A binder for this site on the carboxypeptidase regulatory-like domain-containing protein from Bacteroidota must reconcile two kinds of chemistry. The target's strands expose aromatic and aliphatic side chains that invite burial, but among and beside them lie acidic groups and polar loops, which need hydrogen-bond partners when water is displaced.

Target sequence: MMNKYAVIFLVTLLPLFSCKKIEGEGGRSTIVGKVFMSDKSGNNQGEYFIPDYDVFIIYGEENDIYDEDMKTNFDGSFEFKNLREGTYTIYSYSEVSTNPSGLEPVFKTVTIGKKETVDIGTIEVSK

Starting design, a helical minibinder of 83 residues: SVIKRRVRLQTNIMGIADILIDAILEADPEMPEEKVVEIVSGILEKILKIYLNPDDEDDRKFLARLLAFVEWYTRKKVEKYRQ

Folding the sequences together gives this model.
């Protein structure tokens, strides 16, 4: 038996349940990996784990995305610490001539639990 | 905050990209993928420059990165349309 006040109350609660995301900083989980460069640009060709290269993290898979970045270490490694459990998308950029922006993203999506370190392997970029 | 403004802007831009791609492919189903990418990216770059300052390094990085997402999405949508 629903009256108009119960319906109004239920409708006002729907946005609250649909807007919450758990991803982000404030946890104890860590994502690690490396960036591998396949440089075929013609001047300094080579394949190597690239140091000092930008790596980005999206909290989740959807449009509630936060852009946070770091640079890879001398061995090409990166580490995003203090994460809550959830789904994350890690990406870096290839340099391409086929896009007006000059860039093409390379994504890896991972779902992580609490208090764990997850190695997502290698993000392979090129130029 | 800057982060919330950028998330909202990104969401709006990706929605506009979706509309543009659909309209282009409806008008010319055989348009080359590279041309669709060029048109969509070019239009959205002009729109984004209304909200972003090209003299600000952070805005330049955000612009290039968001356009890269748009270009990637555009290619995926065109390829799916032709399957």
């Amino acid at each position: 038996m629903m009256n108009k006040y119960a319906v109004i109350f239920l409708v006002t609660l729907l946005p609250l349940f649909s807007c919450k995301k758990i991803e982000g900083e404030g946890g104890r989980s860590t994502i690690v990996g490396k960036v591998f460069m396949s440089d075929k640009s013609g001047n300094n060709q080579g394949e190597y784990f690239i140091p000092d290269y930008d790596v980005f993290i999206i909290y989740g898979e959807e449009n509630d995305i936060y852009d946070e970045d770091m640079k890879t270490n001398f061995d090409g490694s990166f580490e995003f610490k203090n994460l809550r459990e959830g789904t994350y998308t890690i990406y870096s950029y290839s340099e391409v001539s086929t896009n007006p922006s000059g860039l093409e993203p390379v994504f890896k999506t991972v779902t992580i639990g609490k208090k764990e370190t997850v190695d997502i392997g290698t993000i392979e970029v090129s130029k | 905050s800057v982060i919330k403004r950028r998330v909202r802007l990104q969401t709006n831009i990706m929605g506009i990209a979706d509309i543009l791609i659909d309209a282009i492919l409806e008008a010319d189903p055989e348009m080359p993928e590279e041309k669709v990418v060029e048109i969509v990216s070019g239009i959205l770059e002009k729109i984004l420059k209304i909200y972003l300052n090209p003299d600000d390094e952070d805005d330049r990085k955000f612009l290039a990165r968001l356009l890269a997402f748009v270009e990637w999405y555009t290619r995926k949508k065109v390829e799916k349309y032709r399957q």

Nothing here is measured: the structures are predicted, and each effect is judged by how the model scores the interface.

Initially, binder helix 3 supplies most contacts, with Arg65, Ala68, Phe69 and Trp72 on the target's strands and Glu71 and Arg75 at the target's Thr98–Ser101 loop. Each design changes the binder sequence of the incumbent, the best design so far, and is compared with it.

## Design 1: position 65

With p.Arg65Gln, predicted binding is stronger. Arginine lies against target Phe56 and Tyr93 and forms a salt bridge with Asp67. Glutamine gives up that bridge but hydrogen-bonds to target Asp54 and keeps contact with Tyr93, adding a backbone hydrogen bond there. Binder Lys61 also pairs with Asp54, although near the like charge of target Lys71. The new polar network plausibly outweighs the lost bridge, and this design becomes the incumbent.

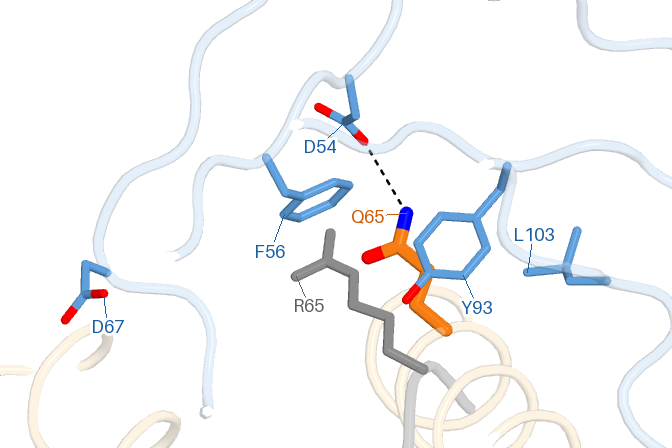
The p.Arg65Gln change, with the old side chain gray, the new one orange, and target Asp54, Phe56, Asp67 and Tyr93 blue. Throughout, dashed lines are the polar contacts of just the one model drawn; the text counts only contacts that most of the models share.

## Design 2: position 65

The change p.Gln65Met makes the modelled interaction weaker. Methionine touches target Asp54, Phe56 and Tyr93 and retains the backbone bond, but its side chain cannot donate a hydrogen bond to Asp54. Covering a carboxylate without satisfying it may be the cost, and Gln65 stays.

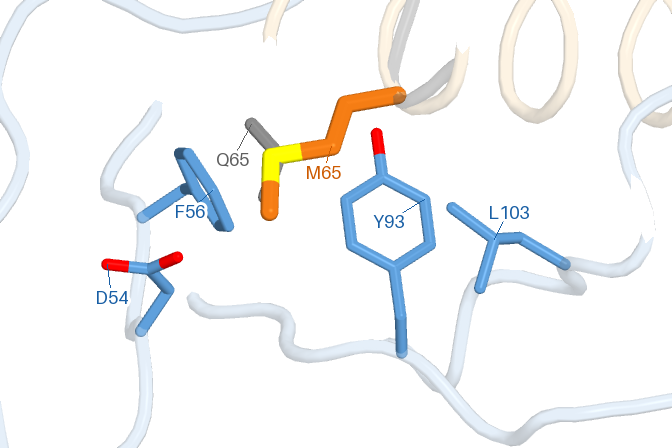
The p.Gln65Met change beside target Asp54, Phe56 and Tyr93, with the old binder superimposed on the new pose.

## Design 3: positions 37 and 61

Under p.Val37Leu + p.Lys61Phe, predicted affinity falls sharply. In the incumbent, Val37 of helix 2 only grazes target Pro100, while Lys61 pairs with target Asp54. The variant cannot be placed reliably, so its contacts are unknown. Phenylalanine cannot form that salt bridge, which suggests a cause, but neither change is isolated. Both are dropped.

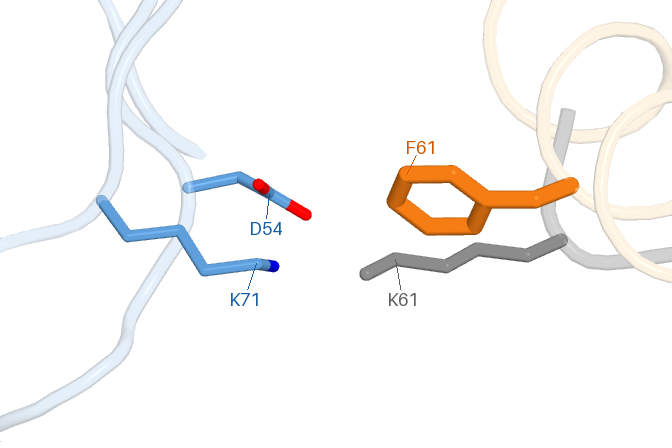
The p.Lys61Phe change with target Asp54 and Lys71.

## Design 4: position 71

The change p.Glu71Tyr is expected to hurt greatly. Binder Glu71 rests along target Asn99, Pro100 and Ser101, hydrogen-bonding to both the backbone and side chain of the serine. With tyrosine, the model finds no dependable arrangement of the complex. A bulky phenol probably cannot replace a carboxylate in these bonds, and glutamate remains.

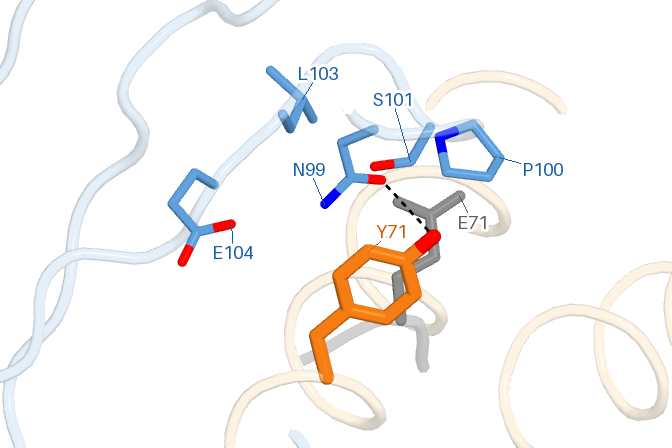
The p.Glu71Tyr change with target Asn99, Pro100 and Ser101.

## Design 5: positions 64 and 71

The pair p.Ala64Leu + p.Glu71Asp is inferior by the score. Leucine, like alanine, scarcely reaches target Ser101 and Leu103. Aspartate keeps both hydrogen bonds to Ser101 but loses packing against it, while binder Val37 gains contact with target Pro100. The shorter acid may fit less snugly, though this pair cannot apportion the loss. Neither change is kept.

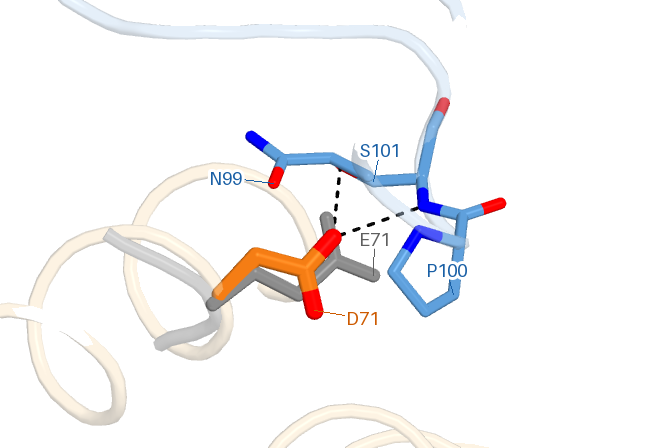
The p.Glu71Asp change beside target Asn99, Pro100 and Ser101, with the old binder overlaid on the new pose.

## Design 6: position 64

With p.Ala64Trp, predicted binding is much weaker. Alanine only brushes target Ser101 and Leu103, whereas tryptophan presses against Ser101. That contact does not explain so large a loss, although the indole may crowd the loop. The incumbent stands.

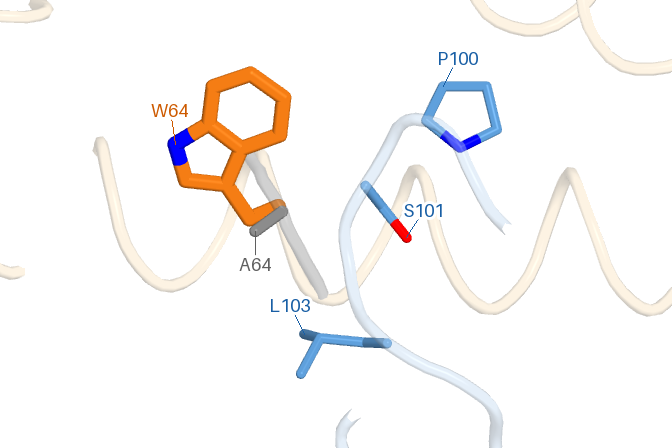
The p.Ala64Trp change with target Pro100, Ser101 and Leu103.

## Design 7: position 3

On making p.Ile3Lys, predicted affinity rises. The isoleucine, in helix 1, has no consistent target contact, but lysine forms a salt bridge with target Glu68. Binder Gln10 also gains a hydrogen bond to target Tyr66, and binder Met14 settles against target Ile65. The charge pair may thus draw more of helix 1 into the interface. Lys3 joins Gln65 in the incumbent.

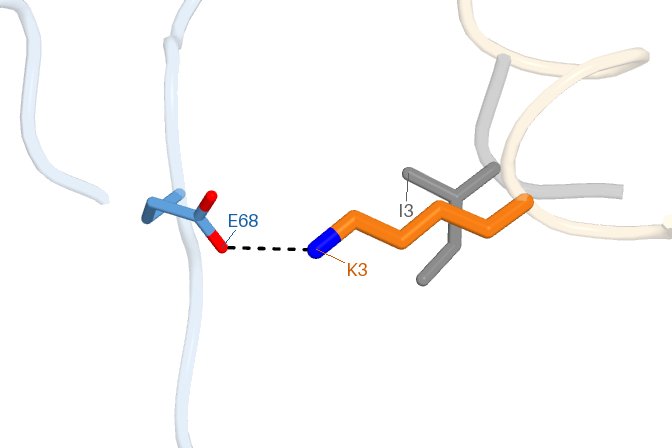
The p.Ile3Lys change with target Glu68.

## Design 8: position 64

After p.Ala64Arg, the modelled interaction gets weaker. Reaching farther than alanine, arginine hydrogen-bonds to the backbone of target Ser101 and lies against Leu103. However, binder Gln10 loses its bond to target Tyr66, suggesting that the local gain disturbs the fit elsewhere. Alanine is retained.

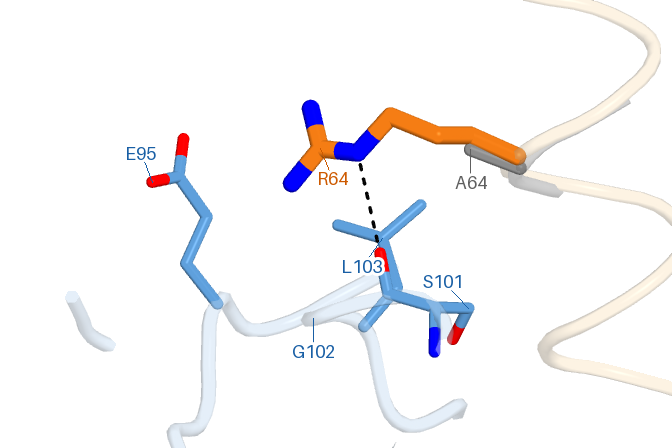
The p.Ala64Arg change with target Glu95, Ser101, Gly102 and Leu103.

## Design 9: position 72

The change p.Trp72His is expected to hurt. Tryptophan spans target Glu62, Pro105 and Phe107, whereas histidine reaches only the latter two. The bond from binder Gln10 to target Tyr66 also disappears. The larger, more hydrophobic ring probably covers this patch better, and it stays.

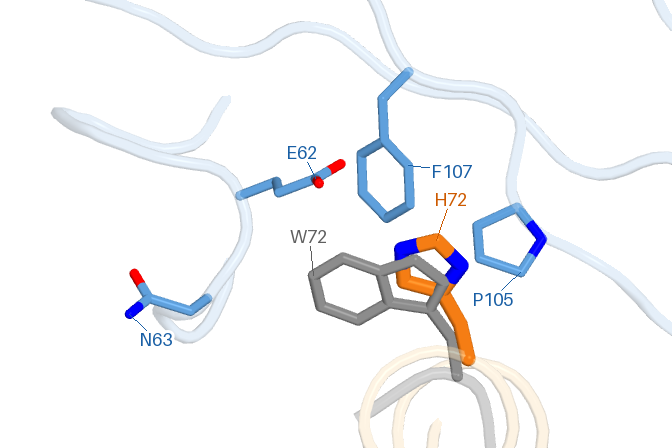
The p.Trp72His change with target Glu62, Pro105 and Phe107.

## Design 10: positions 64 and 75

Combining p.Ala64Arg + p.Arg75Lys gives weaker predicted binding. Arg64 again bonds to the backbone of target Ser101, and touches that residue and Leu103. Lys75 preserves arginine's hydrogen bond to target Asn99, but binder Glu71 loses its packing there. Since p.Ala64Arg is unfavorable alone, the lysine's own effect is uncertain. Both changes are discarded.

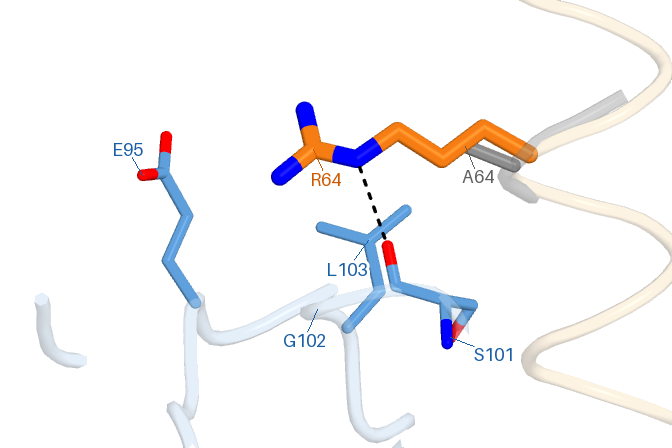
The p.Ala64Arg change of this pair, with target Glu95, Ser101, Gly102 and Leu103.

## Design 11: position 68

With p.Ala68Leu, predicted affinity falls steeply. Alanine sits against target Tyr93 and Leu103, while leucine meets Leu103 and Pro105. Binder Val37, Lys61 and Gln65 gain contacts with target Pro100, Asp69 and Tyr66, respectively, but binder Gln10 and Met14 lose their hold on target Tyr66 and Ile65. Such scattered effects suggest that the added bulk shifts the whole binder. Leucine is not adopted.

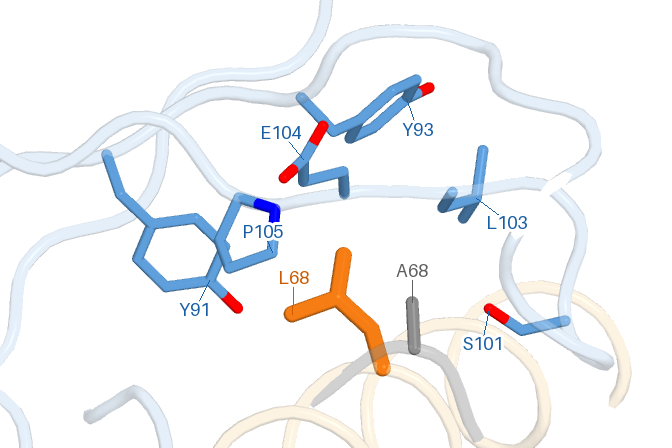
The p.Ala68Leu change with target Tyr93, Leu103 and Pro105.

## Design 12: position 71

Made alone, p.Glu71Asp is far inferior by the score. Aspartate again keeps the hydrogen bonds to target Ser101 without the packing, and binder Val37 again meets target Pro100. Meanwhile, binder Gln10 leaves target Tyr66, and binder Phe69 leaves target Ile58. Maintaining the bonds with one less methylene may pull the binder out of position. Glu71 stays.

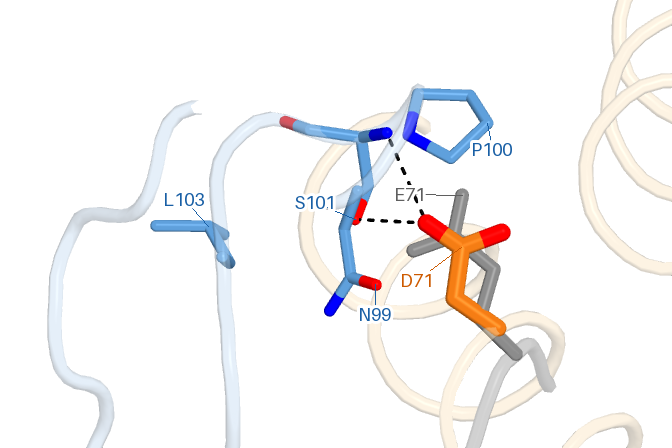
The p.Glu71Asp change with target Asn99, Pro100, Ser101 and Leu103.

## Design 13: position 69

The change p.Phe69Trp makes the modelled interaction much weaker. Phenylalanine nestles among target Ile58, Asp64, Ile65, Tyr91 and Phe107. Tryptophan adds a hydrogen bond to Tyr91 but loses Asp64 and Ile65, and binder Gln10 and Met14 part from target Tyr66 and Ile65. The larger ring seems to fit poorly despite its new bond, and phenylalanine is kept.

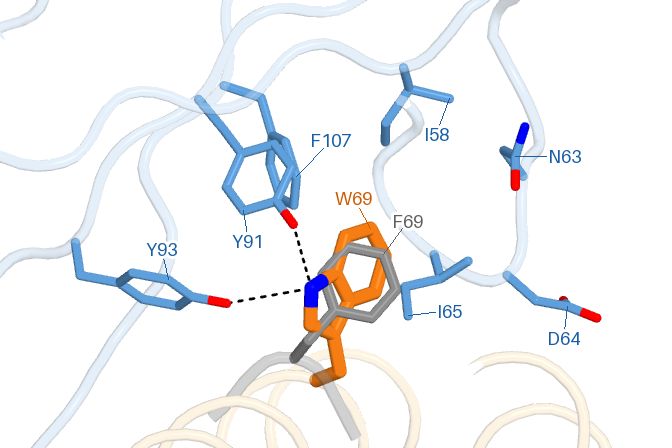
The p.Phe69Trp change with target Ile58, Asp64, Ile65, Tyr91 and Phe107.

## Design 14: position 71

For p.Glu71Ile, predicted binding is far weaker. Of glutamate's contacts, isoleucine retains only target Pro100, and its hydrocarbon side chain cannot hydrogen-bond to Ser101. Binder Gln10 loses its bond to target Tyr66, while binder Ser41 and Gln65 lose packing with target Pro100 and Phe56. Together with tyrosine and aspartate, this result suggests that both polarity and reach matter here. The incumbent is unchanged.

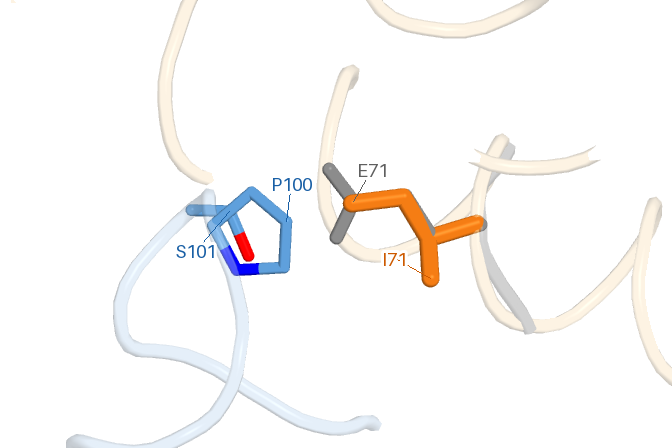
The p.Glu71Ile change beside target Pro100 and Ser101, with the old binder superimposed on the new pose.

## Design 15: positions 7 and 68

Together, p.Val7Lys + p.Ala68Gly are expected to help. Valine has no persistent target contact, whereas Lys7 lies against target Asp67, though without a modelled salt bridge. Gly68 trades alanine's packing against target Tyr93 and Leu103 for a backbone hydrogen bond to Ser101. Positive charge may suit the acidic strand, and glycine may permit a closer approach, but neither can be credited separately. Both enter the incumbent.

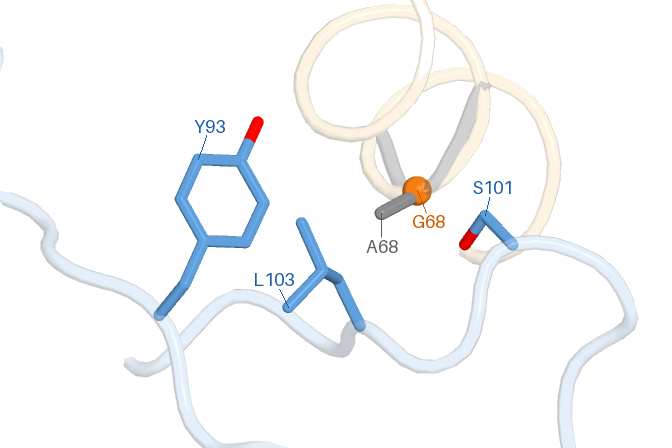
The p.Ala68Gly change beside target Tyr93, Ser101 and Leu103, with the old binder overlaid on the new pose.

## Design 16: position 12

With p.Asn12Phe, predicted affinity is essentially unchanged. Neither side chain at this helix 1 position makes a lasting target contact, so the added hydrophobic surface presumably contributes little. Asparagine remains.

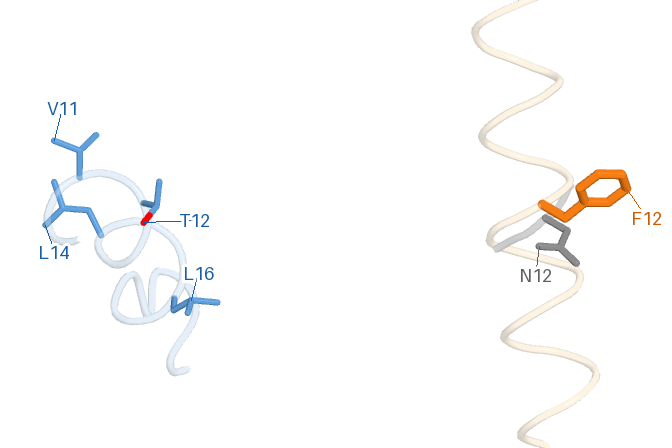
The p.Asn12Phe change with target Val11, Thr12, Leu14 and Leu16.

## What the target asks of a binder

The best design carries p.Ile3Lys + p.Val7Lys + p.Arg65Gln + p.Ala68Gly. Its interface is confidently modelled, and its predicted binding is far stronger than that of the starting design.

Final sequence: SVKKRRKRLQTNIMGIADILIDAILEADPEMPEEKVVEIVSGILEKILKIYLNPDDEDDRKFLAQLLGFVEWYTRKKVEKYRQ

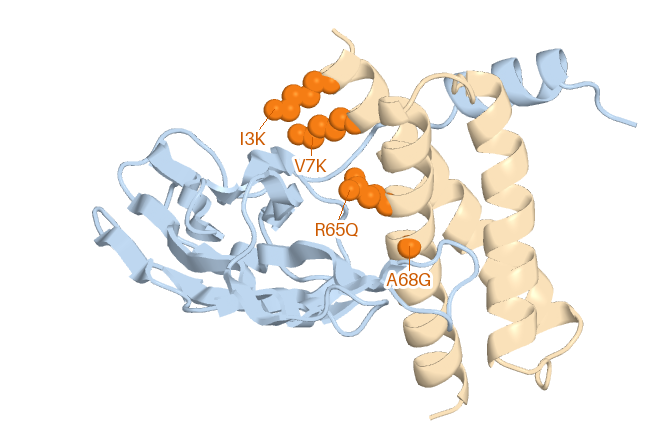
The final complex, with the target pale blue, the binder pale orange, and side chains that differ from the start as orange spheres.

The predictions favor an interface carried by binder helix 3, with phenylalanine at 69 against target Ile58, Tyr91 and Phe107, and tryptophan at 72 over target Pro105 and Phe107. Polar groups flank these rings: binder Lys61 and Gln65 engage target Asp54, while binder Glu71 and Arg75 hold the target's Thr98–Ser101 loop. Helix 1 extends the interface, with lysines at 3 and, less certainly, 7 facing target Glu68 and Asp67, and binder Gln10 and Met14 meeting target Tyr66 and Ile65.

The predictions also favor small residues at binder positions 64 and 68. They argue against resizing the rings at 69 and 72, putting methionine in place of the hydrogen-bond donor at 65, or giving position 71 a shorter, aromatic or nonpolar side chain. On this surface, a new local contact tends not to pay when it comes at the expense of those made by helix 1.